# Reading a nanobody interface on a Sel1 repeat protein

The site on this Sel1 repeat family protein from Acinetobacter posed a mixed chemical problem. Its helices and loops placed aliphatic and aromatic side chains beside charged ones, so a nanobody (VHH) had to cover nonpolar surface without stranding polar groups. Every structure, gain and loss described here was computed rather than measured.

Target: MWITKSAHNDNRVASYDLGVIYHEGKIIQKDLDRAIYWYKYSANLGYSPAQLHLVNLYQLGYGTTTPENKALAQDMYQEKIDSKSVQAFMFMAESYHYGRNDFPLDLQLARQWYQNAANLGLREAKERLKNLK

Starting nanobody: QVQLQESGGGLVQAGGSLRLTCALSERTDGISLLGWFRQPPGKEREFVASLFKTFGIIHYTDSVKGRFTISRDNAENTLYLQMNSLKTEDTAVYYCAAVEFPRDGSPEYTVYWGQGTQVTVSS

Modelled complex:
């Protein structure tokens, strides 16, 4: 089956959106098993926000019943750090900054992740750092 | 930004049927979820049905399963709610909703609401 880049990109973003909907539980009842399922679907298509959501949920102890799943999520996280993905760094920074999607509110971690993005030259991250308490 | 307009509400006898229509005013690239909510008299707005566009995944609240059917016409940018076997407890203002996700991967989505259409089911 041939999948165009546009169709592939739509599927990975849409599955992430599904994961967020099940994860937050404001529209449809919260269902972390389904959230993790759709985050994994999106992550396997290479979507960084979904991979980072999985790492966070697994580190918090949700949905990890085997060492294999935990190791897989950690490999995905490390790949994003090694690739120096600005989008992934900003996602982590904002998640800790505002305490979203079961991320703890942690301004020290938020600052560290904004700094990682700023070190790659992102002006938005530099501005966020100036305004962080 | 996107505007939603509901129609098809009205007065109907218990056991009857109505079809609600929701027209969306423009393209829905960032809109992944469409849905129906309702507000019964004196109560908070509650979920009725939703449709995830890309995968066609549908959810219903338990009280409407088997009686209501959500669907859409992508070419006409329109969402429907077919309501069969209506009961007096289905009386409510029905709202169409669209959920827009930012294109940057942020999980902070926005919900856009229509103005609502009254459905009254008499015994």

Numbering ran sequentially along each chain, without an antibody scheme. All changes were in the binder, and each variant was compared with the template, the best design up to that point.

## 1. F52V, P107T and Y109H

Together, F52V, P107T and Y109H seemed to diminish predicted affinity. Binder F52 had covered target L18, I21 and I28, P107 had touched target V20, and Y109 had hydrogen-bonded to target E24. No reliable pose emerged, but lost nonpolar surface was a plausible cause.

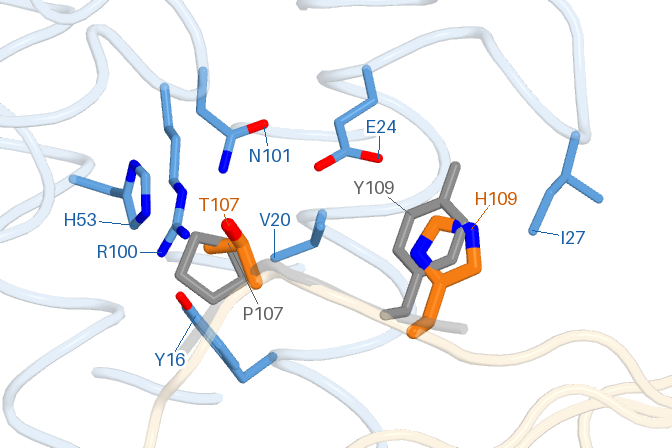
P107T and Y109H are shown with target V20, E24 and I27, with old side chains gray, new ones orange and target residues blue. Each close-up shows one of several predicted models, with close polar atoms joined by dashes; only those that persist from model to model count as bonds in the text.

## 2. F55Y, H59Y and Y109K

In simulations, the F55Y, H59Y and Y109K variant was predicted to bind less favorably than the template. Binder F55 had nestled among target A14, L18 and W38, while H59 had hydrogen-bonded to target Y22. An added hydroxyl or bulkier ring may have fitted poorly, though the new pose was uncertain.

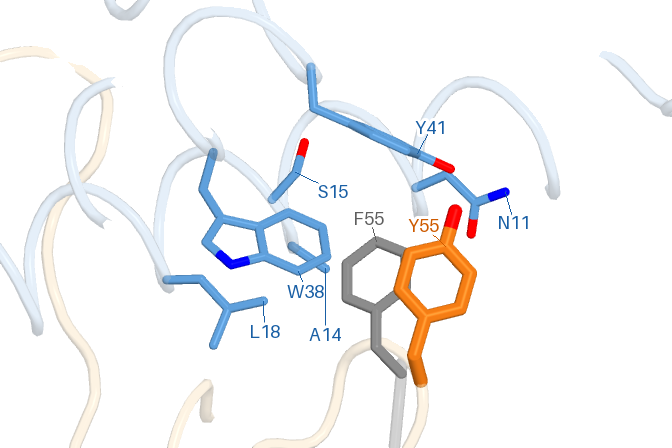
F55Y is laid onto the earlier pose beside target A14, L18, W38 and Y41.

## 3. L33A, T54L and F101M

Introduced together, L33A, T54L and F101M were a predicted setback for binding. The original side chains had touched target I27, A14 and the D17/V20/I21 patch, respectively. Without a dependable pose, the contacts could not explain the loss.

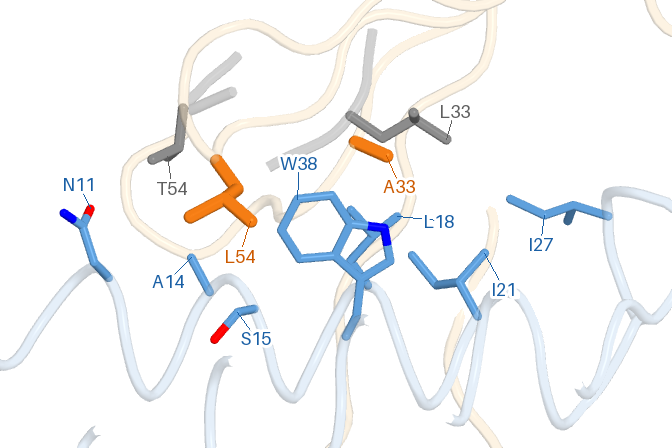
T54L and L33A appear with target A14, I21 and I27.

## 4. F55L, I57G and G105T

F55L, I57G and G105T appeared to lower modelled affinity. Binder F55 and I57 had both leaned on target W38, and the G105 backbone had hydrogen-bonded to target Y16. The variant could not be placed reliably, but smaller side chains may have left W38 uncovered.

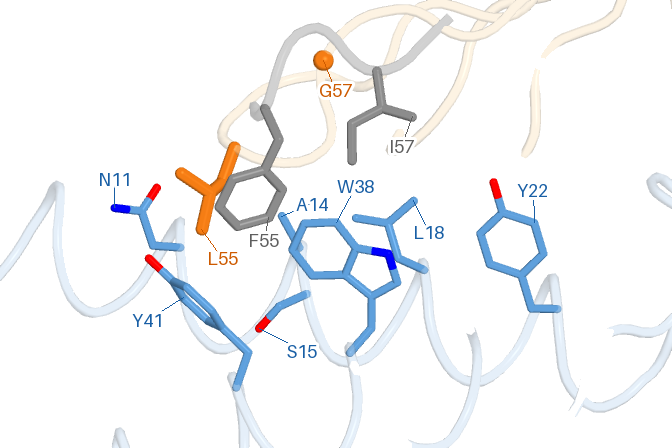
F55L and I57G are drawn with target L18, W38 and Y41.

## 5. T54S, S106N and P107L

The T54S, S106N and P107L variant was predicted to bind far more favorably and became the template. Binder L107 kept proline's contacts with target V20 and N101, reached target H23 and H53, and made a backbone hydrogen bond to N101. Binder N106 also bonded to N101, while S54 only grazed target A14.

Leucine offered longer reach and a backbone NH, which proline lacks. That probably helped, although no change was tested alone.

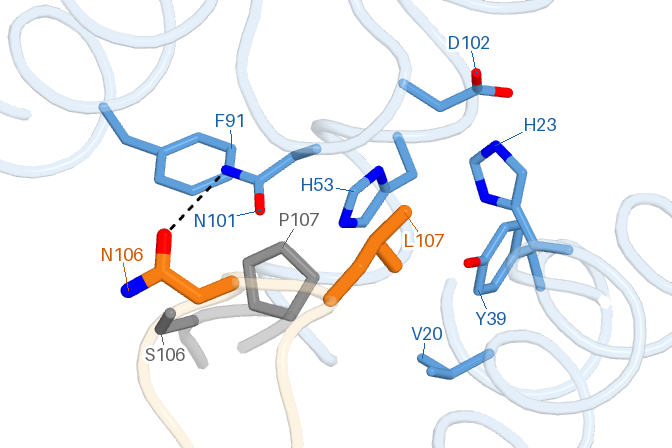
P107L and S106N are shown with target V20, H23, H53 and N101.

## 6. L33G, V99I and F101W

In this template, L33G, V99I and F101W were a large predicted setback. Binder L33 and F101 had shared target I21, while V99 had only brushed target I27. Glycine may have left a gap, or tryptophan caused crowding, but no trustworthy pose settled the question.

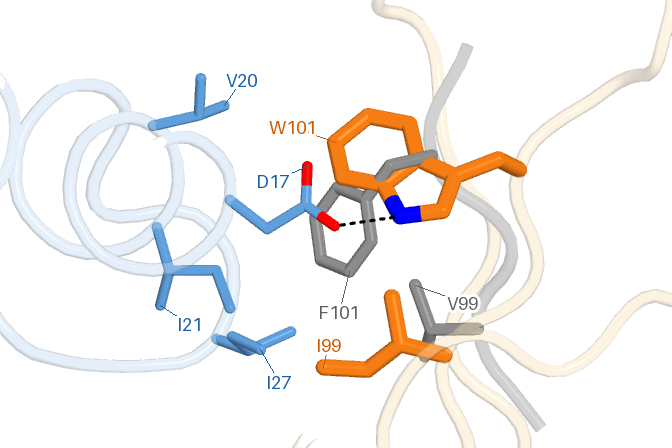
F101W and V99I appear with target D17, V20, I21 and I27.

## 7. S32T and L107F

S32T with L107F seemed to cut predicted affinity sharply. Binder S32 had hydrogen-bonded to target D17, and L107 had fitted among target V20, H23 and H53. Both replacements added bulk, so crowding was possible, though the pose remained unresolved.

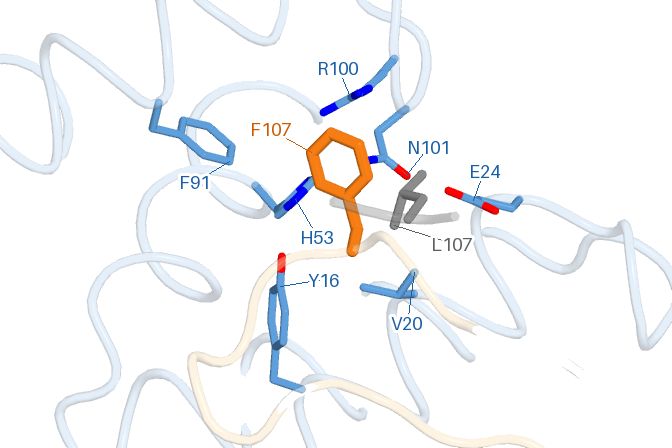
L107F is drawn with target V20, H53 and N101.

## 8. F55M, H59N and G105L

In simulations, the F55M, H59N and G105L variant showed much less favorable predicted binding. Binder M55 lost target L18, and N59 kept the hydrogen bond to target Y22 but no longer packed against its ring. Binder L105 reached target P49, L52 and F91 but lost the backbone bond to Y16. The new nonpolar contacts apparently did not repay these losses.

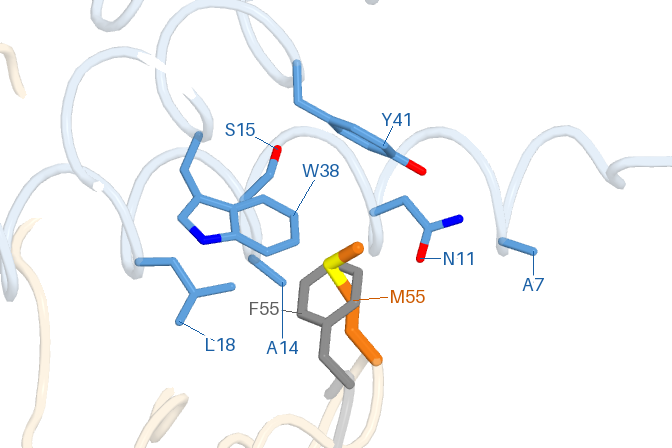
F55M is shown with target A14, L18, W38 and Y41.

## 9. I57V, V99T and F101E

Combined, I57V, V99T and F101E were a severe setback for computed binding, with no convincing pose. Binder I57 had touched target L18 and W38, and valine shortened its reach. Glutamate replaced a ring lying against target D17, where like charges may have repelled.

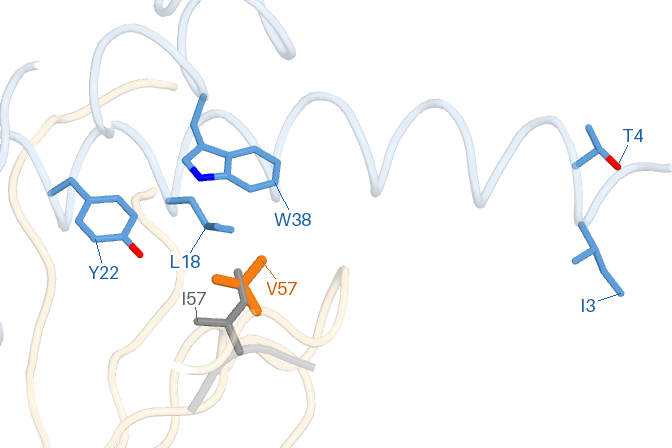
I57V appears with target L18, Y22 and W38.

## 10. K53R, P102S and E108K

K53R, P102S and E108K seemed to enhance predicted affinity and were carried forward. Binder R53 touched target A14, whereas lysine had made no lasting contact. Neither S102 nor K108 engaged the target steadily, but binder L33 and V99 regained target I27. The benefit may have been indirect, since the contacts explained little.

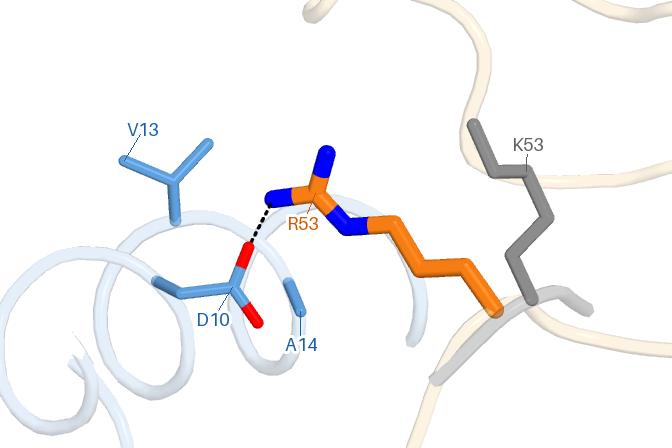
K53R is drawn with target D10, V13 and A14.

## 11. F52R, F101R and Y109W

The F52R, F101R and Y109W variant was predicted to bind far less favorably than the template. Binder F52 and F101 had covered target L18, V20 and I21, with Y109 over target I27. Although target D17 lay nearby, burying two arginines on this largely nonpolar surface was probably costly. No reliable pose was available to check this.

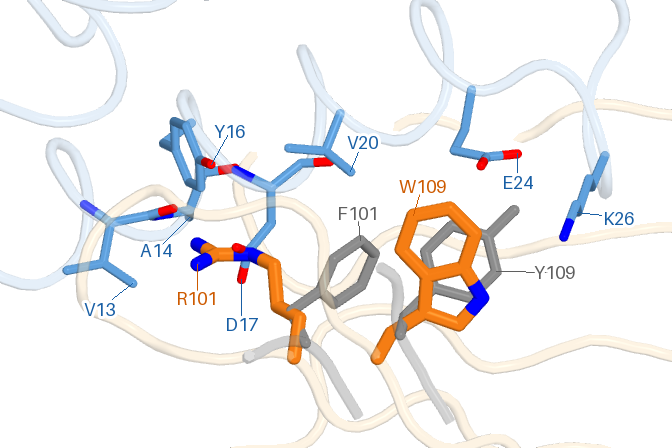
Y109W and F101R are laid onto the earlier pose near target D17, V20 and E24.

## 12. S32N, F52Y and R103I

Introduced together, S32N, F52Y and R103I were a major predicted setback. All three original residues had contacted target D17, S32 through a hydrogen bond and R103 through a salt bridge. The new pose was uncertain, but isoleucine could not have preserved that charge pairing.

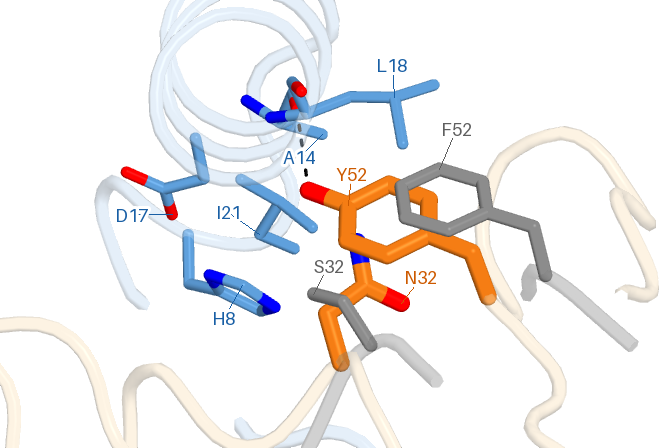
F52Y and S32N are shown with target A14, D17 and L18.

## 13. S50N and G105L

S50N with G105L appeared to reduce modelled affinity greatly. Binder N50, like serine, hardly touched the target. Binder L105 again gained target P49, L52 and F91 while losing the bond to Y16. This repetition suggested that glycine let the loop approach closely, although G105L was never tested alone.

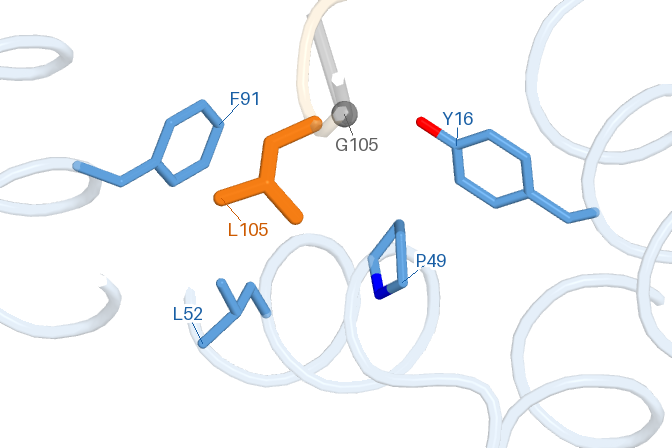
G105L appears with target Y16, P49, L52 and F91.

## 14. R53L and F101V

In simulations, the R53L and F101V variant was predicted to bind more favorably, and it became the template. Binder L53 gave up target A14, while V101 retained phenylalanine's contacts with target D17, V20 and I21. Binder F52 traded target A14 and D17 for I28, and Y109 gained hydrogen bonds to the backbone of target K26 and I27. The smaller valine may have let its neighbors settle, but R53L could also have contributed.

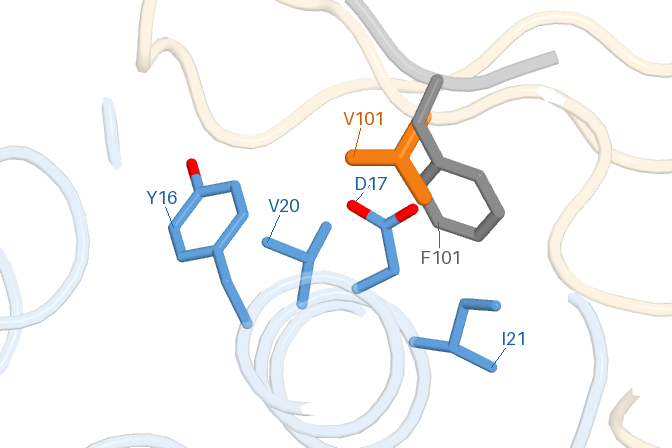
F101V is drawn with target D17, V20 and I21.

## 15. F52M, V101T and L107I

In this template, F52M, V101T and L107I were a large setback for predicted binding. Binder M52 and T101 both lost target I21, and M52 also lost I28, while I107 kept most of leucine's contacts. Thinner nonpolar coverage of I21 was a likely cost, even with such conservative changes.

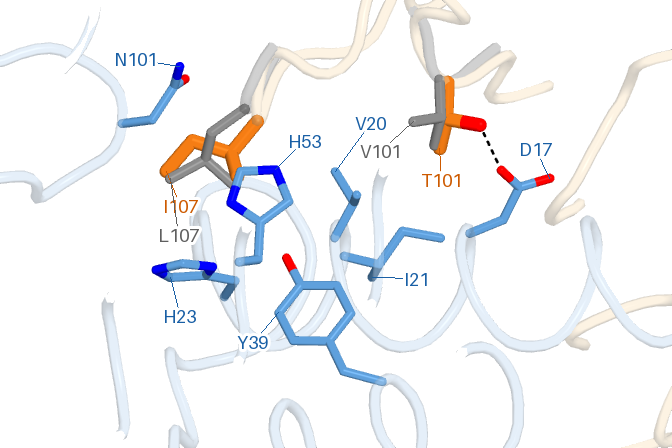
L107I and V101T are shown with target V20, I21, H23 and N101.

## 16. S32R, D104F and Y109D

S32R, D104F and Y109D seemed to weaken computed affinity greatly. Binder R32 and D109 formed salt bridges with target D17 and K26, respectively, and F104 reached target M90. However, the pose shifted, tyrosine's packing on target I21 and I27 vanished, and binder V101 left target V20 and I21. Exposed charge pairs were apparently poor substitutes for nonpolar packing.

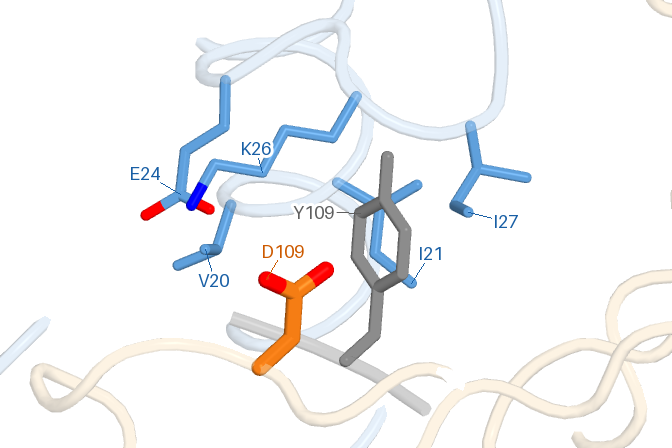
Y109D appears with target I21, E24, K26 and I27.

## 17. F52Y and S102G

The F52Y and S102G variant was expected to bind less favorably than the template. Binder Y52 kept target L18 and I21 but lost I28, while position 102 still only skimmed target Y16. The hydroxyl may have suited this nonpolar patch poorly, though glycine could also have loosened the loop.

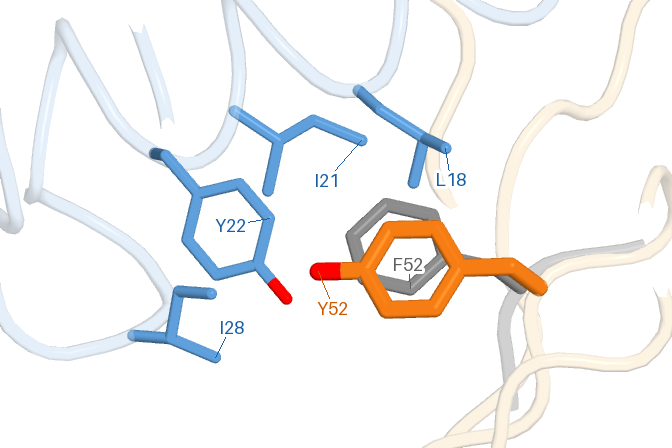
F52Y is drawn with target L18, I21, Y22 and I28.

## 18. F52Y, L107S and Y109I

Together, F52Y, L107S and Y109I were a heavy predicted setback, and the pose shifted. Binder Y52 hydrogen-bonded to the target backbone, and S107 bonded to target Y16 but surrendered leucine's packing. Binder I109 lost the bonds to target K26 and I27, while G105 lost those to target Y16 and H53. The new polar contacts apparently could not replace the old CDR3 arrangement.

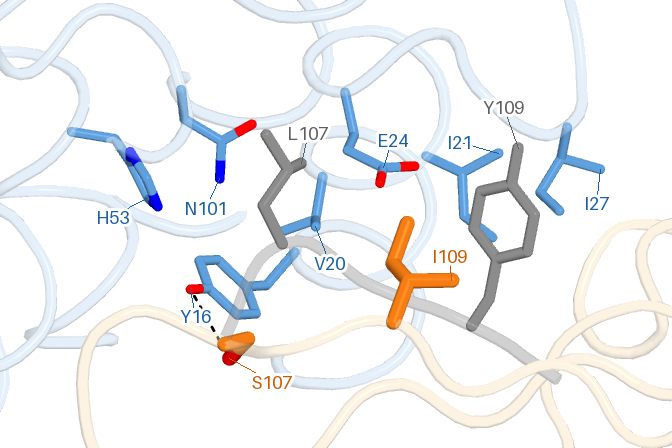
Y109I and L107S are shown with target Y16, V20, I21 and I27.

## The resulting design

Variant 14 was the best overall, with a confidently modelled interface and far better predicted binding than the start. It carried K53L, T54S, F101V, P102S, S106N, P107L and E108K.

Final nanobody: QVQLQESGGGLVQAGGSLRLTCALSERTDGISLLGWFRQPPGKEREFVASLFLSFGIIHYTDSVKGRFTISRDNAENTLYLQMNSLKTEDTAVYYCAAVEVSRDGNLKYTVYWGQGTQVTVSS

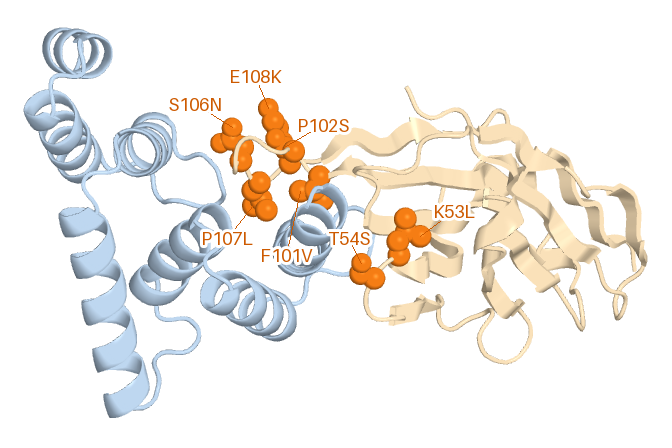
The final complex shows the target in pale blue, the binder in pale orange and side chains differing from the start as orange spheres.

## What the target wanted

The predictions favored nonpolar coverage of target L18, V20, I21, I27, I28 and W38. In CDR2, this came from phenylalanines at binder positions 52 and 55 and isoleucine at 57. In CDR3, it came from a compact valine at 101, leucine at 107 and tyrosine at 109, supported by L33 in CDR1.

The favored polar contacts paired binder H59 with target Y22, R103 with D17, and N106 with N101. The backbone of binder G105 bonded to target Y16 and H53, and binder Y109 bonded to the backbone of target K26 and I27.

The predictions disfavored variants that put polar or charged groups at binder positions 52 and 101, added bulk at 105, or traded packing at 107 and 109 for new polar contacts. Because the changes always came in groups, these preferences remained inferences about each position.